Mutational analysis of a minibinder against a Hexamita inflata protein

The target is a Hexamita inflata protein annotated as "C-terminal", possibly a single domain of it.

Target sequence: MNQETQVALAEVTHKFYFLNDKQSKNEIILDYLKMQNVRKTIIFGNEQNDRLVSALKQNFTVQTVHSRMNLEQRETVFRDFLDNKTNCFFYLNFNYFNFADFERDVDISRIDQLVFFDYEGQEVYFKNIMLCAKAGFQCDVLTLVQSKVEKGKCKAMLQEIREIAETEVIEDE

Starting binder sequence: SKEERKKIIKGMISIVAAMNKKVRKMLREVEDTGGDPELREFLKDVRDGNRSMLLVLFELLNQ

Predicted complex (target, then binder):
């Protein structure tokens, strides 16, 4: 792990919500975002989640970005988010956050929380944290982890990073 | 000892990282209120200096 990744990890508070089989990721995200009040949030997911988007719209102004959008459509969504026309958007089907897909002269240091809908392993997690941190993001990152296999991999990663970064695991009985 | 050195370096990393979390909150407040451009540039300099310090601290930790 290079020093730039270590710096990015150290400047972020890493929260992981370990869900049991009876809990819904959509409900957990909704409750989390309501507790945070109106904040600029990016939610990363790997599939369109119309139920989550509909539920979010009851409390927030929300747009989605997905892989089928062209560059102009993605830039419009991101521009609206930065201009405070939306408070939250859902970013689908990306293995990593690619800042080159957006207008380079906008300041994204004002994004103050991230939500990862899935945990896709240590390499993906570190890459995403570093890219977001380089784009100016520094604050809470919440990752939802439900499967037994992913929880095991996540716990192994946490043993590695807890010595250099603030980490928190939230787990109900 | 080597372990005492690492503990001190990790402690310094924790302090500097926590400071930069606060600096970013201050930058957010200055920018949200249309605030003082001199203060904004000073806080950016503090943030960047702390990041440079973190890079050096991690370099030392990894030795």
């Amino acid at each position: 792990m290079n020093q730039e990744t270590q710096v990015a990890l150290a400047e972020v508070t890493h929260k992981f919500y370990f869900l049991n089989d009876k809990q819904s990721k959509n409900e957990i995200i909704l409750d989390y975002l309501k507790m945070q009040n109106v904040r600029k949030t990016i939610i990363f997911g790997n599939e369109q989640n119309d139920r989550l988007v509909s539920a979010l719209k009851q409390n927030f102004t929300v747009q989605t970005v997905h892989s089928r959008m062209n560059l102009e459509q993605r830039e419009t969504v991101f521009r609206d988010f930065l201009d405070n026309k939306t408070n939250c958007f859902f970013y689908l089907n990306f293995n990593y956050f690619n800042f080159a897909d957006f207008e380079r002269d906008v300041d994204i240091s004002r994004i103050d929380q991230l939500v990862f809908f899935d945990y896709e392993g240590q390499e993906v997690y570190f890459k995403n944290i570093m890219l977001c941190a380089k784009a100016g993001f520094q604050c809470d990152v919440l990752t939802l982890v439900q499967s037994k296999v992913e929880k095991g991999k996540c716990k192994a990663m946490l043993q590695e990073i807890r010595e250099i970064a603030e980490t928190e695991v939230i787990e109900d009985e | 000892s080597k372990e005492e050195r690492k503990k001190i370096i990790k402690g310094m990393i924790s302090i500097v990282a926590a400071m930069n979390k606060k600096v970013r909150k201050m930058l957010r407040e200055v920018e949200d209120t249309g605030g003082d451009p001199e203060l904004r540039e000073f806080l950016k300099d503090v943030r960047d200096g702390n990041r440079s310090m973190l890079l050096v601290l991690f370099e030392l930790l990894n030795q």

All structures and effects described here are computed predictions, and none has been checked by experiment.

The first design carries I13F, in the binder's first helix, and is predicted to bind far worse than the starting baseline. I13 only grazes target A10 and I164, and with phenylalanine the model finds no reliable binding arrangement. The ring may be too bulky for this site.

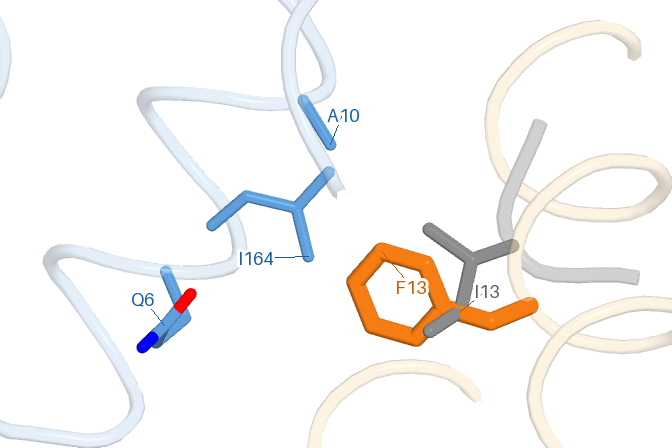
I13F near target Q6, A10 and I164, with the old side chain in gray, the new one in orange and target residues in blue. Each close-up shows one of several predicted models, with close polar atoms joined by dashes; the discussion ignores those that don't recur across predictions.

R28Y, further along that helix, leaves predicted binding about the same. R28 forms a salt bridge with target D112 but lies against the like-charged R110. Tyrosine gives up both charge interactions, resting on target S109 and R110 and hydrogen bonding to their backbone, so gains and losses may cancel.

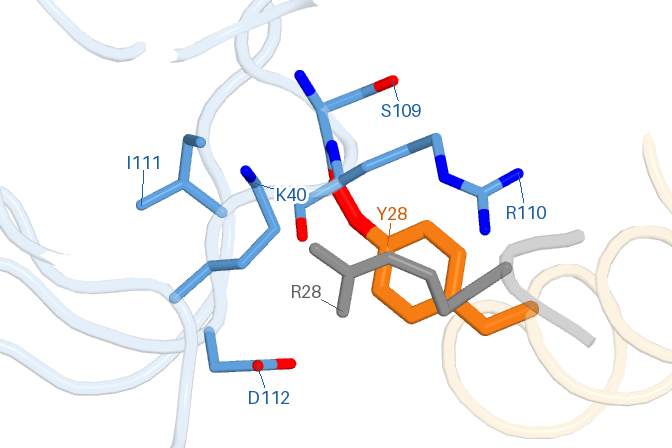
R28Y with target S109, R110 and D112.

With L54H, in the second helix, the modelled interaction gets much weaker. Leucine lies against target V7 and E11, whereas histidine reaches only V7, and binder A17 and K21 lose packing with target A10 and E11, respectively. A polar ring seems poorly suited to this patch.

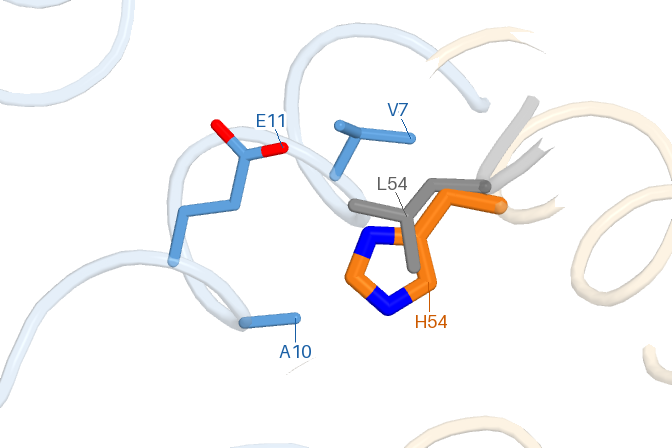
L54H with target V7, A10 and E11.

The R28K design ranks level with the baseline. Lysine keeps the salt bridge to target D112 and adds a hydrogen bond to the Q138 backbone, while binder R24 gains contacts with target C132, A133 and F137. The positive charge now sits near both R39 and R110 of the target, which may offset these additions.

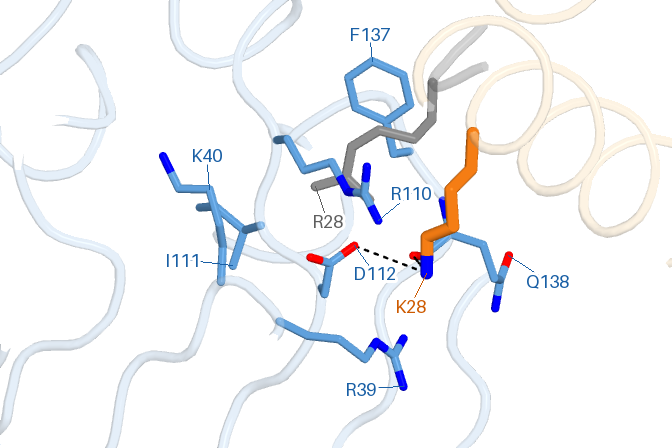
R28K with target R39, R110, D112 and Q138.

For L54Y, predicted binding is weaker. Tyrosine retains leucine's contacts with target V7 and E11 and also touches A10, hydrogen bonding to its backbone. However, binder N20 loses its hydrogen bond to target E11, and binder A17 and K21 lose packing. As with histidine, a polar group may be costly here.

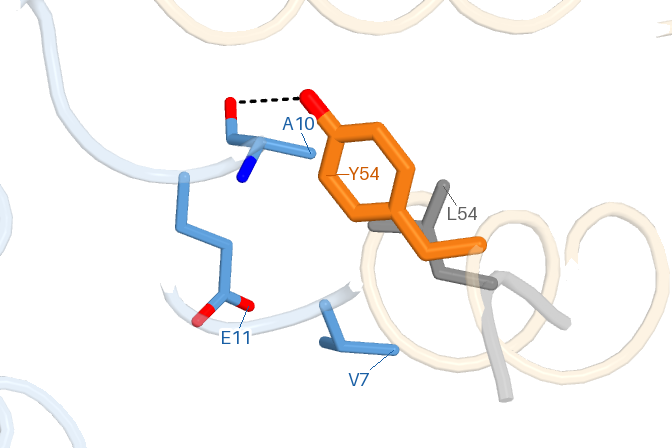
L54Y with target V7, A10 and E11.

L61E, near the end of the second helix, makes the binder far less likely to bind, by the model. Leucine only brushes target I164; glutamate makes no lasting contact, and binder N62 loses its hydrogen bond to target Q6. Placing a charge beside a hydrophobic residue could explain the drop.

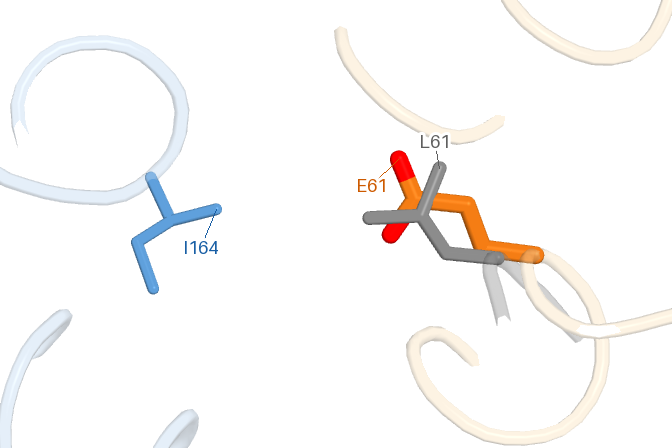
L61E beside target I164.

L54F brings no clear change in predicted binding, and leucine stays. Phenylalanine covers target V7, A10 and E11, and the binder gains contacts with target T13 and I164. Binder A17, N20 and K21 lose the same contacts as with tyrosine, so those losses alone do not explain tyrosine's result. The position appears to tolerate a ring provided it is nonpolar.

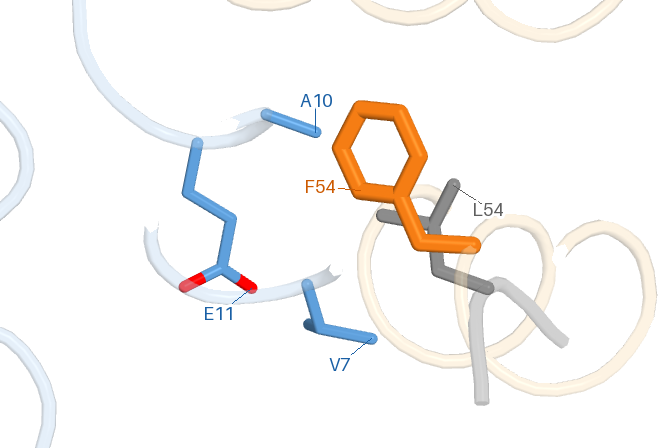
L54F with target V7, A10 and E11.

The R28N design is predicted to bind better and becomes the baseline. Asparagine drops arginine's salt bridge to target D112 and its repulsion with R110. It lies against R110 and F137 and hydrogen bonds to the Q138 backbone, while its own backbone bonds to R110. Binder R24 and L27 also settle against target F137. Since tyrosine removed the charge without benefit, the gain probably also reflects a short side chain fitting closely against this loop.

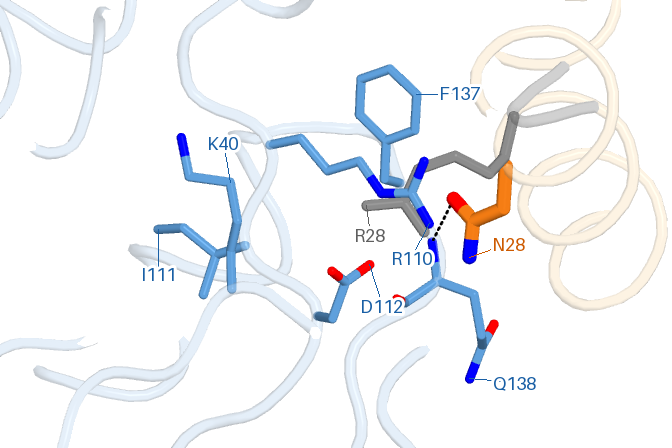
R28N with target R110, D112, F137 and Q138.

Combining E31T and R51P makes predicted binding much weaker. Binder E31 touches target F137, while R51 forms a salt bridge with target E11 and a hydrogen bond to the A133 backbone. The replacements make none of these, and binder R24 and L27 also leave F137. Proline may distort the second helix, but the two mutations' effects cannot be separated.

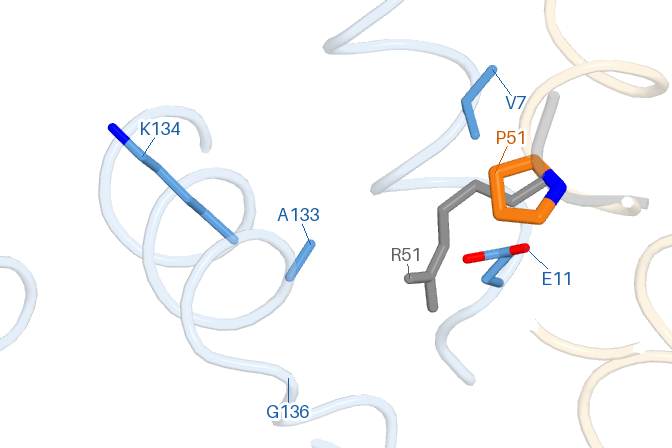
R51P with target V7, E11 and A133.

K21R, in the first helix, ranks about the same as the baseline and is not retained. Arginine preserves lysine's contact with target E11 and salt bridge to E166, adding closer packing with E166 and a hydrogen bond to the A10 backbone. Either basic residue seems adequate between these acidic groups.

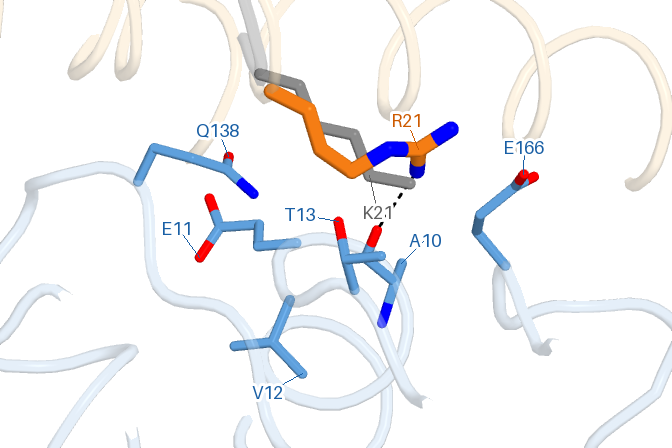
K21R with target A10, E11 and E166.

A design with R40E and F58T, both in the second helix, is predicted to bind far worse. Neither residue at binder position 40 holds a contact with the target. F58 spans target Q3, Q6, V7, A10 and I164, whereas threonine reaches only Q6. Loss of this broad aromatic cover is the likelier cause, although F58T is not examined alone.

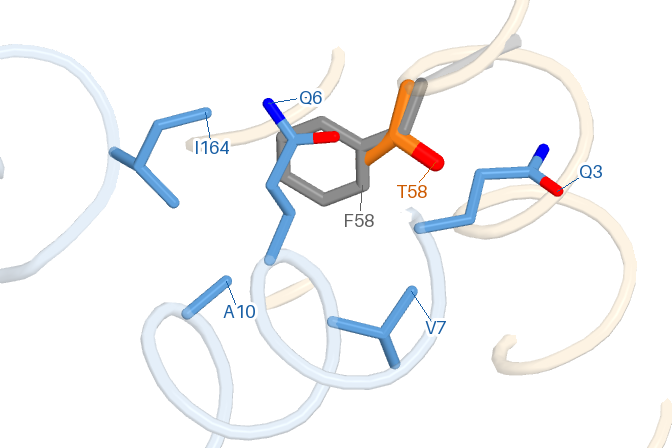
F58T with target Q3, Q6, V7, A10 and I164.

With N20Q, in the first helix, the modelled interaction gets stronger, and the mutation joins R28N in the baseline. Glutamine keeps asparagine's hydrogen bond to target E11 and also lies against that residue, while binder L54 loses its contact there. The extra methylene plausibly lets the amide bond and pack at once.

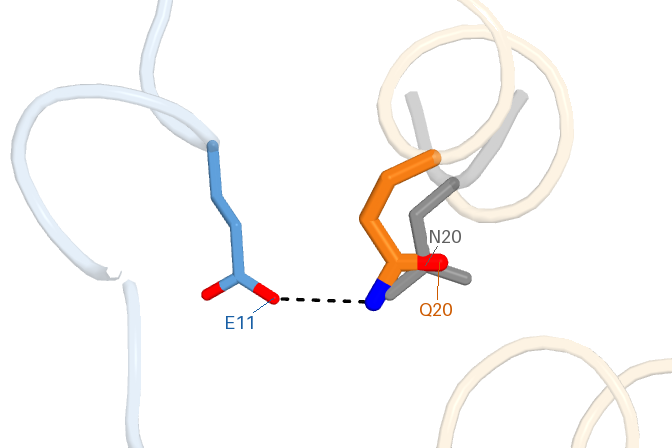
N20Q with target E11.

E31L together with E59Q ranks worse. Binder position 31 goes from skimming target R110 and F137 to skimming R110 alone, and position 59 stays in marginal contact with target Q3. Elsewhere, binder N28 loses packing with target R110 and binder R51 with target V7, though binder R47 gains a salt bridge to target D107. These shifts do not clearly implicate either mutation.

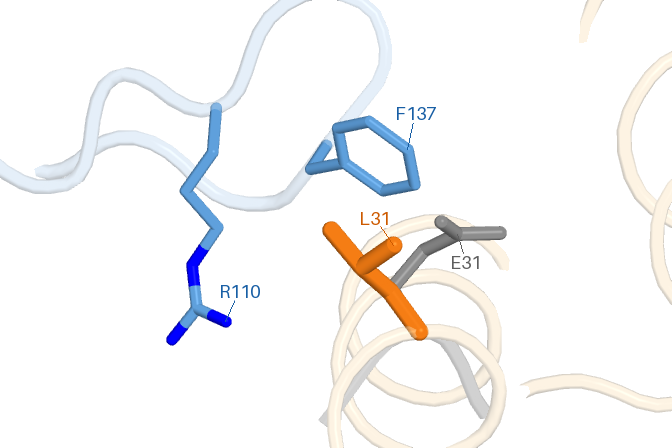
E31L with target R110 and F137.

The R51M design is less likely to bind, by the model. Arginine rests on target V7 and forms a salt bridge with E11, while methionine is only weakly in touch with either. The salt bridge from binder K21 to target E166 also disappears. The result suggests that a positive charge near E11 is useful.

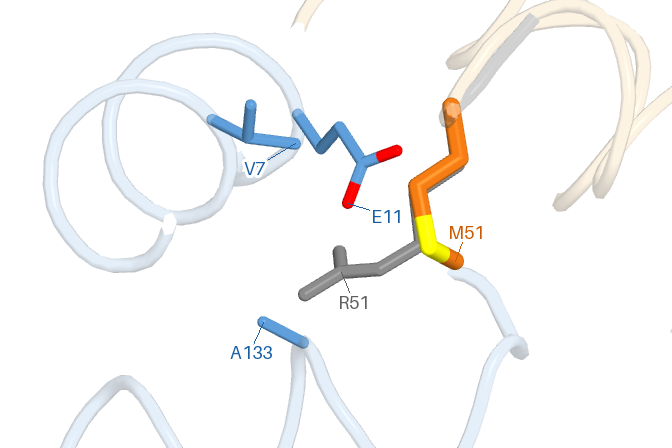
R51M with target V7, E11 and A133.

When N28W is paired with E31I, predicted binding is weaker. Tryptophan keeps contact with target R110 but loses asparagine's hydrogen bonds and its packing with F137 and Q138. Isoleucine loses glutamate's faint contacts, and binder R24 gives up interactions with target C132, G136 and F137. The large ring may hold the helix off this loop, though E31I could also contribute.

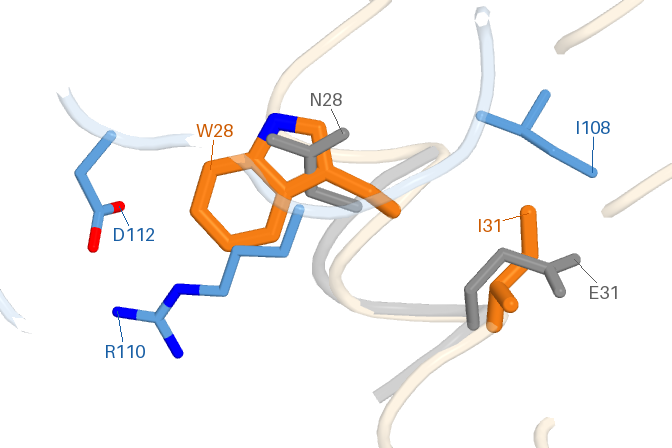
N28W and E31I with target I108, R110 and D112, the old binder laid onto the new pose.

The design combining K21R and K25R, both in the first helix, is predicted to bind better and becomes the baseline. R21 again adds packing with target E166 and a hydrogen bond to the A10 backbone. R25 keeps lysine's contact with target Q138 and forms a salt bridge with D140, despite approaching the like-charged R39. Binder R24 gains a hydrogen bond to target Q138. K21R alone was neutral on an earlier baseline, which points toward K25R, but a joint effect remains possible.

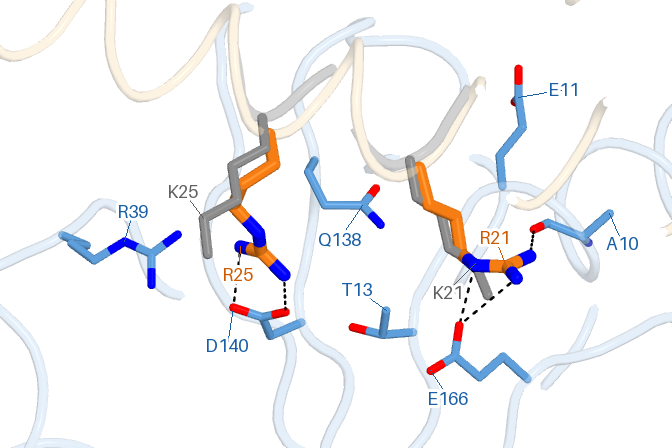
K21R and K25R with target A10, E11, R39, Q138, D140 and E166.

The best design overall carries N20Q, K21R, K25R and R28N. It ranks far better than the starting binder, and its interface is modelled with confidence.

Final binder sequence: SKEERKKIIKGMISIVAAMQRKVRRMLNEVEDTGGDPELREFLKDVRDGNRSMLLVLFELLNQ

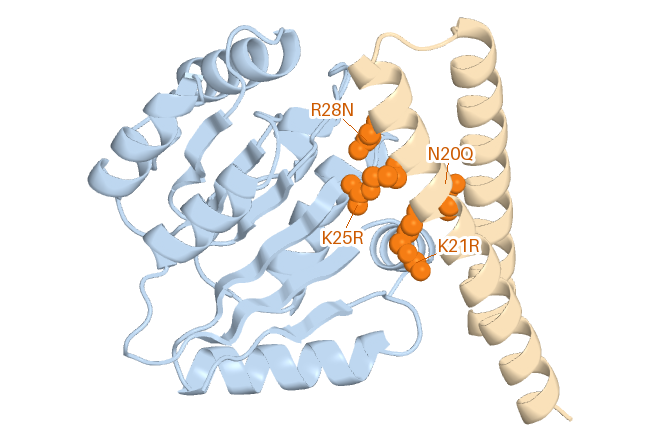
The final complex, with the target in pale blue, the binder in pale orange and the side chains that differ from the start as orange spheres.

For this target, the predictions favor a binder with a nonpolar patch beside a set of long polar side chains. On the second helix, F58, L55 and a nonpolar residue at position 54, leucine or phenylalanine, cover the target helix around V7. On the first, glutamine at 20 and arginine at 24 engage target E11, with R24 also hydrogen bonding to the backbone of target C132, A133 and F137. Basic residues at binder positions 10, 21 and 25 pair with target E163, E166 and D140, respectively. A short amide at binder position 28 suits target R110, F137 and Q138, and arginine is preferred to methionine at 51.

The predictions disfavor polar rings at binder position 54, phenylalanine at 13 and glutamate at 61, even though the last two positions hardly contact the target. Threonine at 58, proline at 51, tryptophan at 28 and replacements of E31 also appear unfavorable, but that evidence comes only from paired mutations.